User: The target is cyclic pyranopterin monophosphate synthase from Aphanomyces invadans, an enzyme of molybdenum cofactor biosynthesis.

Its sequence: MALPPVLRLRQLGRAAIPRRAKHGLTHVNPENQPNMVDVTEKAITERSAVARSIVRFPAGVLDSLRHDAELMSKKGPVLTTAILAGVMGAKKTSDLIPFCHPLALNDCKVTLHVQDDDSTVHIQCAVKCTGRTGVEMEALTGASIAALCVYDMCKALSHDLIIEETRLLSKTGGKAPFLHRDT

The starting minibinder, 66 residues long: MPKYEAILTVIIDGQIHTNTQTIEADNEQAIRDMFKDLMKKFKGKMPGSDITYELTVRKLTEEEQQ

Computed backbone of the complex, before any changes:
Amino acid sequence: MALPPVLRLRQLGRAAIPRRAKHGLTHVNPENQPNMVDVTEKAITERSAVARSIVRFPAGVLDSLRHDAELMSKKGPVLTTAILAGVMGAKKTSDLIPFCHPLALNDCKVTLHVQDDDSTVHIQCAVKCTGRTGVEMEALTGASIAALCVYDMCKALSHDLIIEETRLLSKTGGKAPFLHRDT
Amino acid sequence: MPKYEAILTVIIDGQIHTNTQTIEADNEQAIRDMFKDLMKKFKGKMPGSDITYELTVRKLTEEEQQ
């Protein structure tokens, strides 16, 4: 029932105006022509993605592990081990996610930040490649596996750790870039 | 217990990953043994990858610990 198009007069100006062409014309442009889109999707470009995961600790547990800039468990350094696990997860994504193909990653950076005021560990996984496919799944997998590593290394103290969210923060280099906005 | 700055640089298939941490330990060798064990386990889980690492450990002065 919609009707906007009724305003077909879309063109109106058509008339008296100059001109032009329509100005555009259809001019209307080229930004989205099918052929251009197809070529862009198959282009080799630099592609990047960033994902985040957040791990919440129950009261007191984070403090008992805190050791200056690291969290030390009986299994060893939590943050350092989770960084390695996240890198491994990103590089093994195609072994785990059936529709992901192997990619040679140009860069994979996993960082973890302890937020003492709300007892969370914030994890980011940033991935870059040069190729025809995006790397958002590699970033998501890296963040997820780092979060699971944090859980595994701390679970002797509590099973009430919660991986609260894993989400994509950004991606670039493909047809449809993405940037998550805080609400 | 003394505090140390540990810088772990891991090269995985030509990509460099660096991590810097402050760690309390009885001595420098305890830190080196801990990272050696971690890296042995990590390499064992990625047999198709070329992995090397370098560890730099420096004891912090009392001034640096404040």

Where does the binder sit?

Expert: It covers a largely hydrophobic helical face of the target, from T80 to K92, flanked by the H67 to E70 loop and by L105 to C108. The binder mainly uses its second strand and its helix. Every residue named here with a number above 66 is the target's. All structures and binding outcomes come from computation, not experiment.

User: What does the first swap, E24A, do?

Expert: Predicted affinity rises sharply. On the binder's second strand, E24 puts a negative charge near the target's D68. Alanine removes that likely repulsion, rests against H67 and forms a backbone hydrogen bond with it, while binder T22 gains one with A69. This design becomes the parent, the best so far, on which the next step builds.

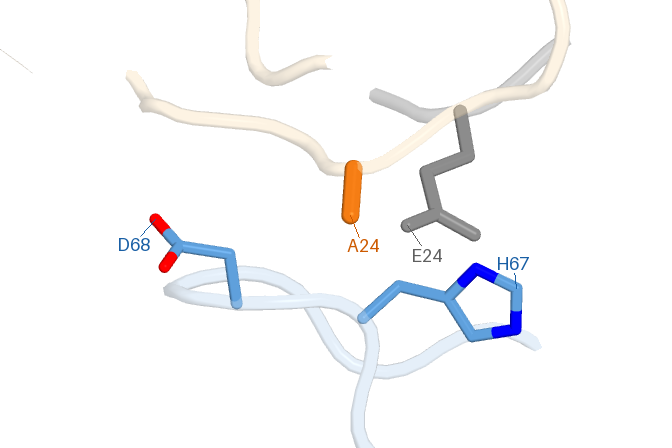
E24A beside H67 and D68, with the old side chain gray, the new one orange and target residues blue. Only one of the repeated predictions is pictured each time, with dashes for its possible hydrogen bonds; the text goes by what most predictions agree on, which may be fewer bonds.

User: How about S49D?

Expert: Predicted affinity falls, so the parent stays. This loop serine has no lasting target contact, and aspartate only grazes K91. Binder T22 loses its hydrogen bond to D68, and A24 its backbone pairing and packing with H67, which may explain the cost.

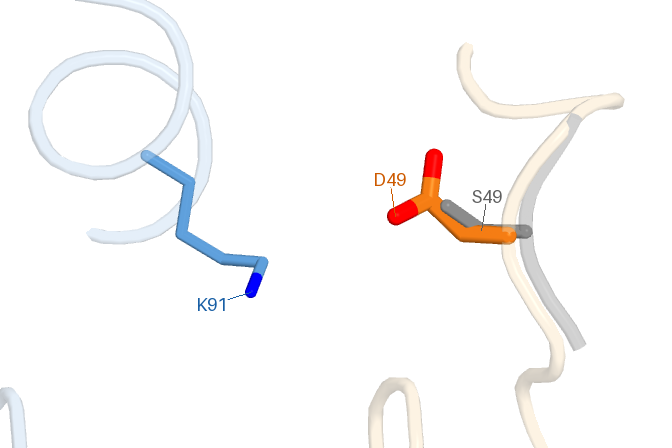
S49D with the target's K91.

User: And N19D, on the second strand?

Expert: It lowers predicted affinity. Both side chains lie against the target's I83, and aspartate adds a hydrogen bond to T80. However, binder T22 and A24 lose hydrogen bonds to the target loop, so perhaps extra negative charge is unwelcome on a strand meeting that acidic region.

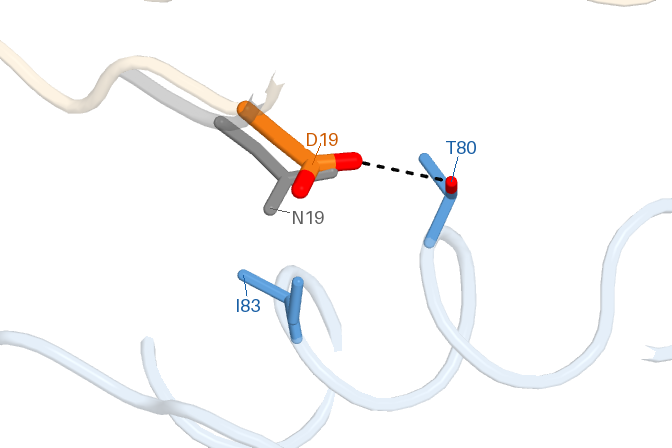
N19D with target residues T80 and I83.

User: What happens with L38A in the helix?

Expert: Predicted affinity falls steeply. Leucine nestles among the target's T80, T81 and L84, whereas alanine touches only P77. Binder M39 picks up contact with L84, but apparently cannot replace the missing hydrophobic bulk.

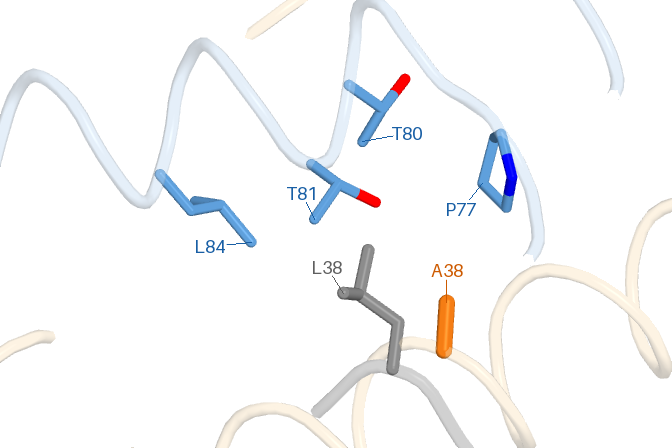
L38A among the target's P77, T80, T81 and L84.

User: What about K45R?

Expert: There is a large fall in predicted affinity. In this parent, the lysine at the end of the binder helix has no stable partner, and arginine just brushes M88 and K92. Binder Q15 loses its hydrogen bond to K91 and A24 loosens from H67, suggesting an indirect cost.

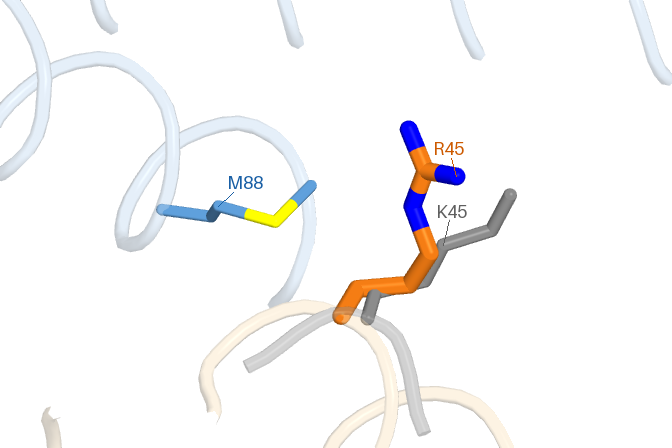
K45R near the target's M88.

User: How does L38Q fare?

Expert: Predicted affinity drops heavily. The design has no reliably predicted placement, so its contacts cannot be described. A polar amide is plausibly a poor substitute for leucine against T80, T81 and L84.

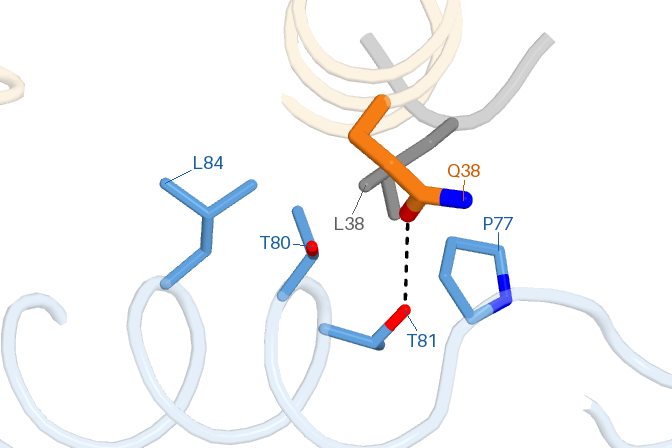
L38Q with target residues P77, T80, T81 and L84.

User: What does I23M give?

Expert: Lower predicted affinity. This second-strand isoleucine lightly touches the target's H67, D68 and E70, and methionine skims only H67. Neighbouring A24 loses its backbone pairing with H67. Beta-branched residues favor strands, so isoleucine may help hold this segment in shape.

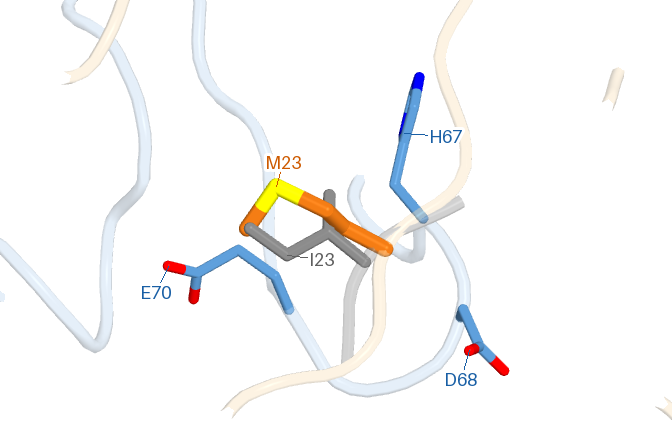
I23M beside the target's H67, D68 and E70.

User: And I12Y, on the first strand?

Expert: Predicted affinity falls. Isoleucine makes only glancing contact with V87 and K91, while tyrosine presses against both, reaches M88 and adds a backbone hydrogen bond to K91. These fuller contacts do not explain the decline.

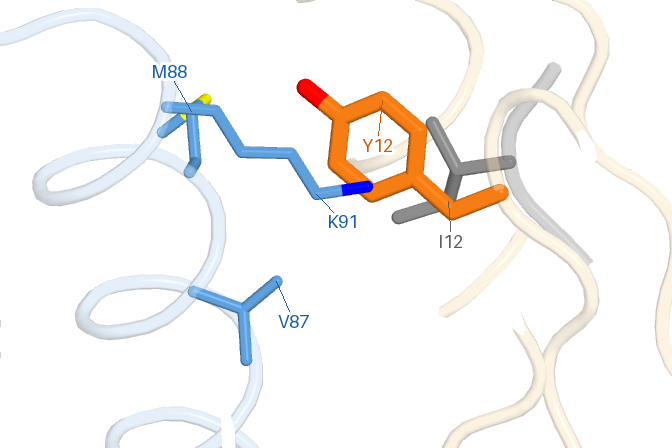
I12Y with target residues V87, M88 and K91.

User: What comes of F35Y?

Expert: Predicted affinity rises, and the swap joins E24A in the parent. The ring on the binder helix still sits against T80, but now also hydrogen bonds to it and touches P77. Binder T22 gains a backbone bond with E70, I23 settles against E70, and K45 meets M88, so the benefit may extend beyond the new hydroxyl.

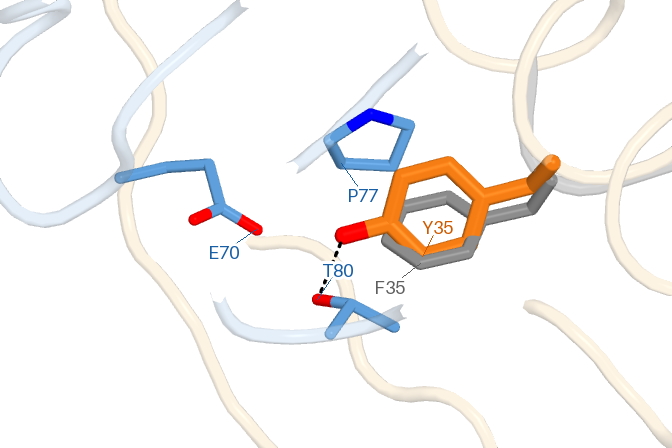
F35Y with the target's E70, P77 and T80.

User: What does K45R do in this parent?

Expert: It sends predicted affinity far down. Here lysine lies against M88 and its backbone hydrogen bonds to K92. Arginine keeps the charge but neither contact, possibly because its broader tip fits less well.

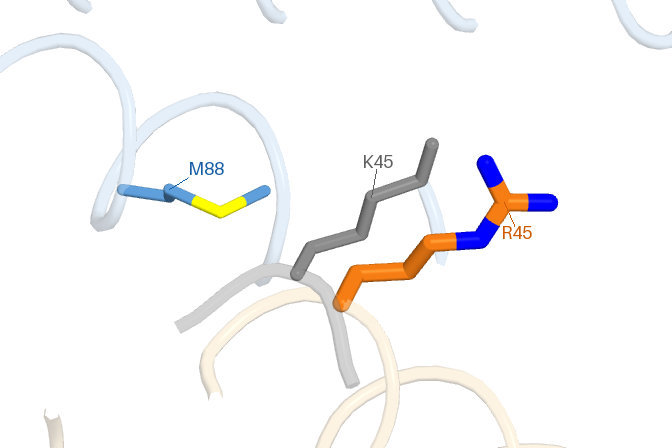
K45R alongside target residue M88.

User: And L38A in this background?

Expert: Predicted affinity again falls sharply. Leucine covers T81 and L84 in the parent, while the alanine design yields no dependable arrangement on the target. That is consistent with a need for bulk here.

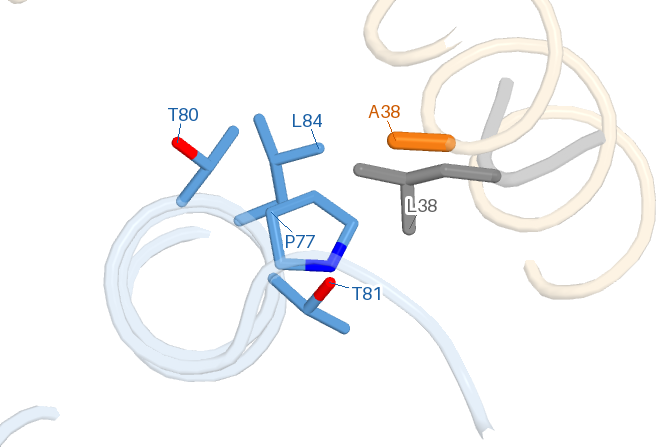
L38A facing the target's P77, T80, T81 and L84.

User: How about L38M?

Expert: The fall in predicted affinity is large. Methionine retains contact with T81 and L84 and adds T80, though binder T22 loses its hydrogen bond to D68 and K45 stops resting on M88. Together with alanine and glutamine, this suggests that the patch needs leucine's branched shape as well as its hydrophobicity.

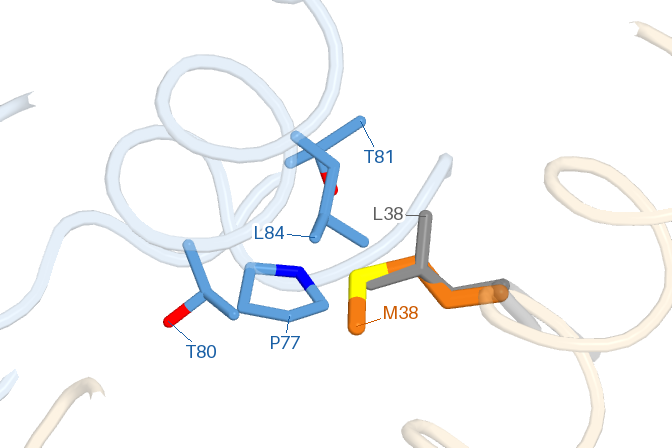
L38M against target residues P77, T80, T81 and L84.

User: What happens with K3S?

Expert: Predicted affinity goes up, and S3 is carried forward. The first-strand lysine packs and forms a salt bridge with the target's D68; serine hydrogen bonds to it instead. Binder T22 trades its own bond to D68 for packing. A short polar group may suit this spot because it is less costly to immobilize than a flexible lysine.

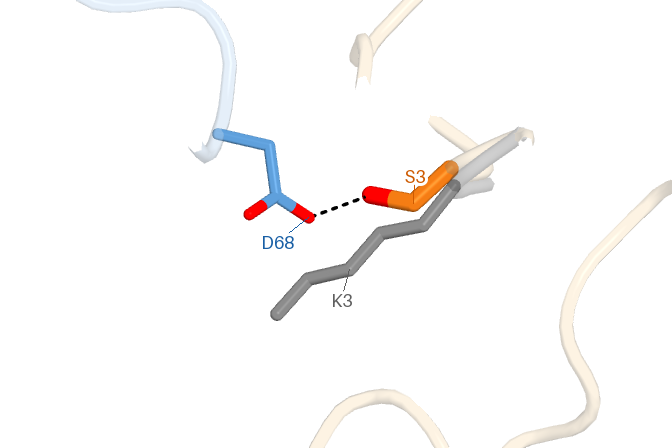
K3S next to the target's D68.

User: What about Y35F and M46N together?

Expert: The pair raises predicted affinity and makes the new parent. Position 35 returns to phenylalanine, still touching T80 but without the hydrogen bond. In the loop after the binder helix, asparagine keeps methionine's contact with M88 and adds a hydrogen bond to K92. Binder K45 loses its contacts with those two, while I12 gains M88 and Q21 gains A69. An amide may suit the charged end of the target helix, but this step isolates neither swap.

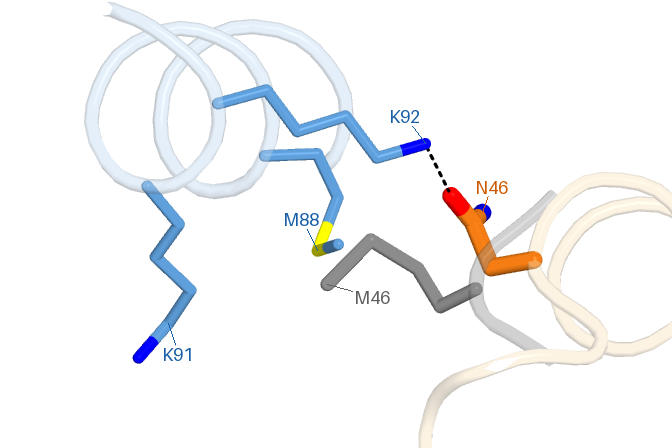
M46N with the target's M88, K91 and K92.

User: And Q15H with Q21M?

Expert: Predicted affinity falls a long way. Both sit on the second strand. Histidine preserves Q15's hydrogen bond to the L105 backbone but loses the one to K91. Methionine keeps Q21's contact with E70 but not A69, and binder T22 loses its backbone bond with E70. The missing bonds probably matter, though either swap could be responsible.

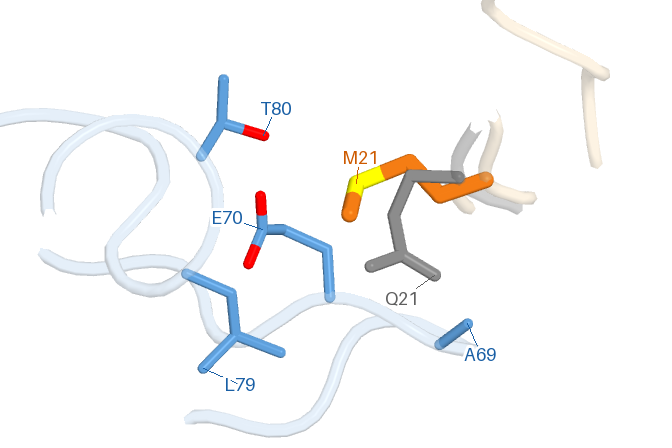
Q21M among target residues A69, E70, L79 and T80.

User: What does H17F do?

Expert: Predicted affinity declines. From the second strand, either ring lies against V87 and C108, but only histidine can hydrogen bond to the C108 backbone. That bond is the likely difference.

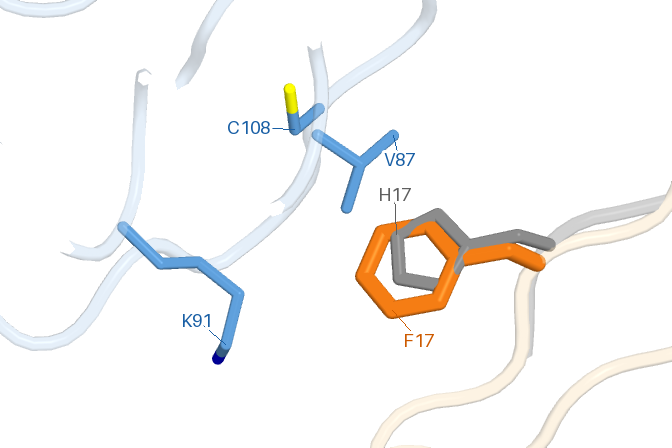
H17F with the target's V87, K91 and C108.

User: How do Q21R and E62P fare together?

Expert: Predicted affinity is essentially unchanged, so the parent stays. Arginine keeps glutamine's contacts with A69 and E70, reaches L79, and hydrogen bonds to the backbones of A69 and L112. Those gains may be offset as binder T22 loses its backbone bond with E70 and N46 parts from M88. Binder loop position 62 has no persistent target contact with either residue.

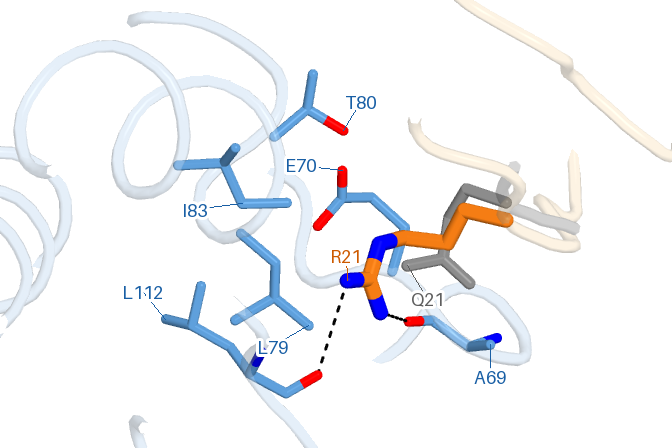
Q21R with target residues including A69, E70, L79 and L112.

User: And K45R with S49N?

Expert: Predicted affinity holds about level, and neither swap is kept. Neither lysine nor arginine at 45 engages the target steadily. S49 grazes M88, and asparagine grazes K92 as well. Arginine may be tolerated now because N46 supplies the bond to K92, although compensation by S49N cannot be excluded.

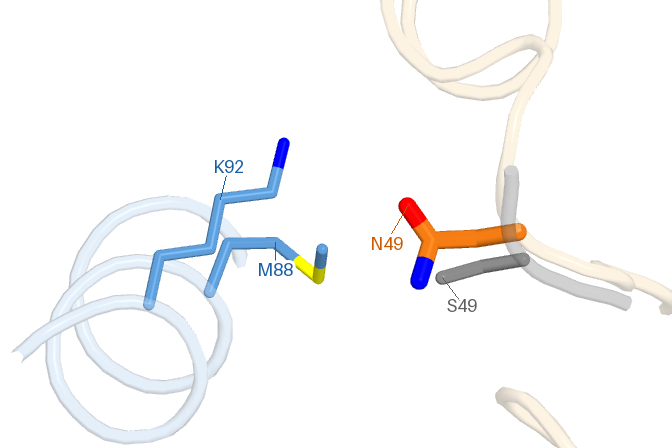
S49N near the target's M88 and K92.

User: Which design is best overall?

Expert: The one carrying K3S, E24A and M46N, with position 35 back at phenylalanine. Its predicted affinity is far above the starting design's, and its interface is modelled with confidence.

Its sequence: MPSYEAILTVIIDGQIHTNTQTIAADNEQAIRDMFKDLMKKFKGKNPGSDITYELTVRKLTEEEQQ

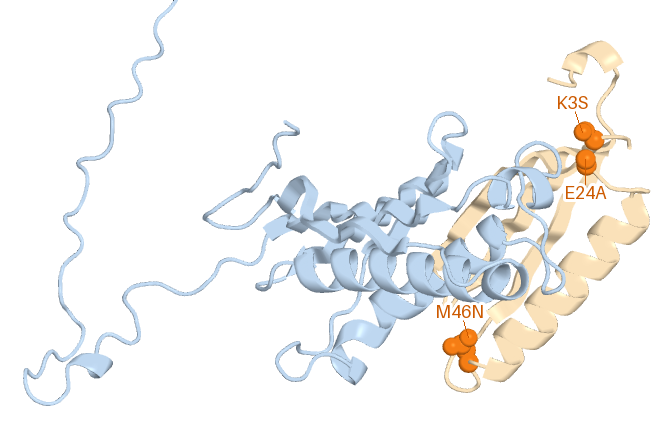
The whole final complex, with the target pale blue, the binder pale orange and side chains that differ from the start as orange spheres.

User: So what does this target want from a binder?

Expert: The predictions favor a hydrophobic centre with polar contacts at its edges. Binder M34, F35, L38 and F42 cover the target from P77 to M88, and leucine at 38 far outperforms every replacement tried.

On the second strand, they favor histidine at 17 for its bond to the C108 backbone, neutral asparagine at 19 and isoleucine at 23. Glutamine at 15 links K91 and L105, though it is never tested alone. Beside the target's acidic loop, small uncharged residues do well: serine at 3 and alanine at 24, with the backbones of T22 and A24 pairing with that loop. Asparagine at 46, supported only as part of a pair, offers K92 a polar partner.

The predictions argue against acidic side chains at binder positions 19, 24 and 49, tyrosine at 12, and arginine as a lone swap at 45. Above all, they favor keeping L38 and the backbone bonds to the target loop over simply adding contacts.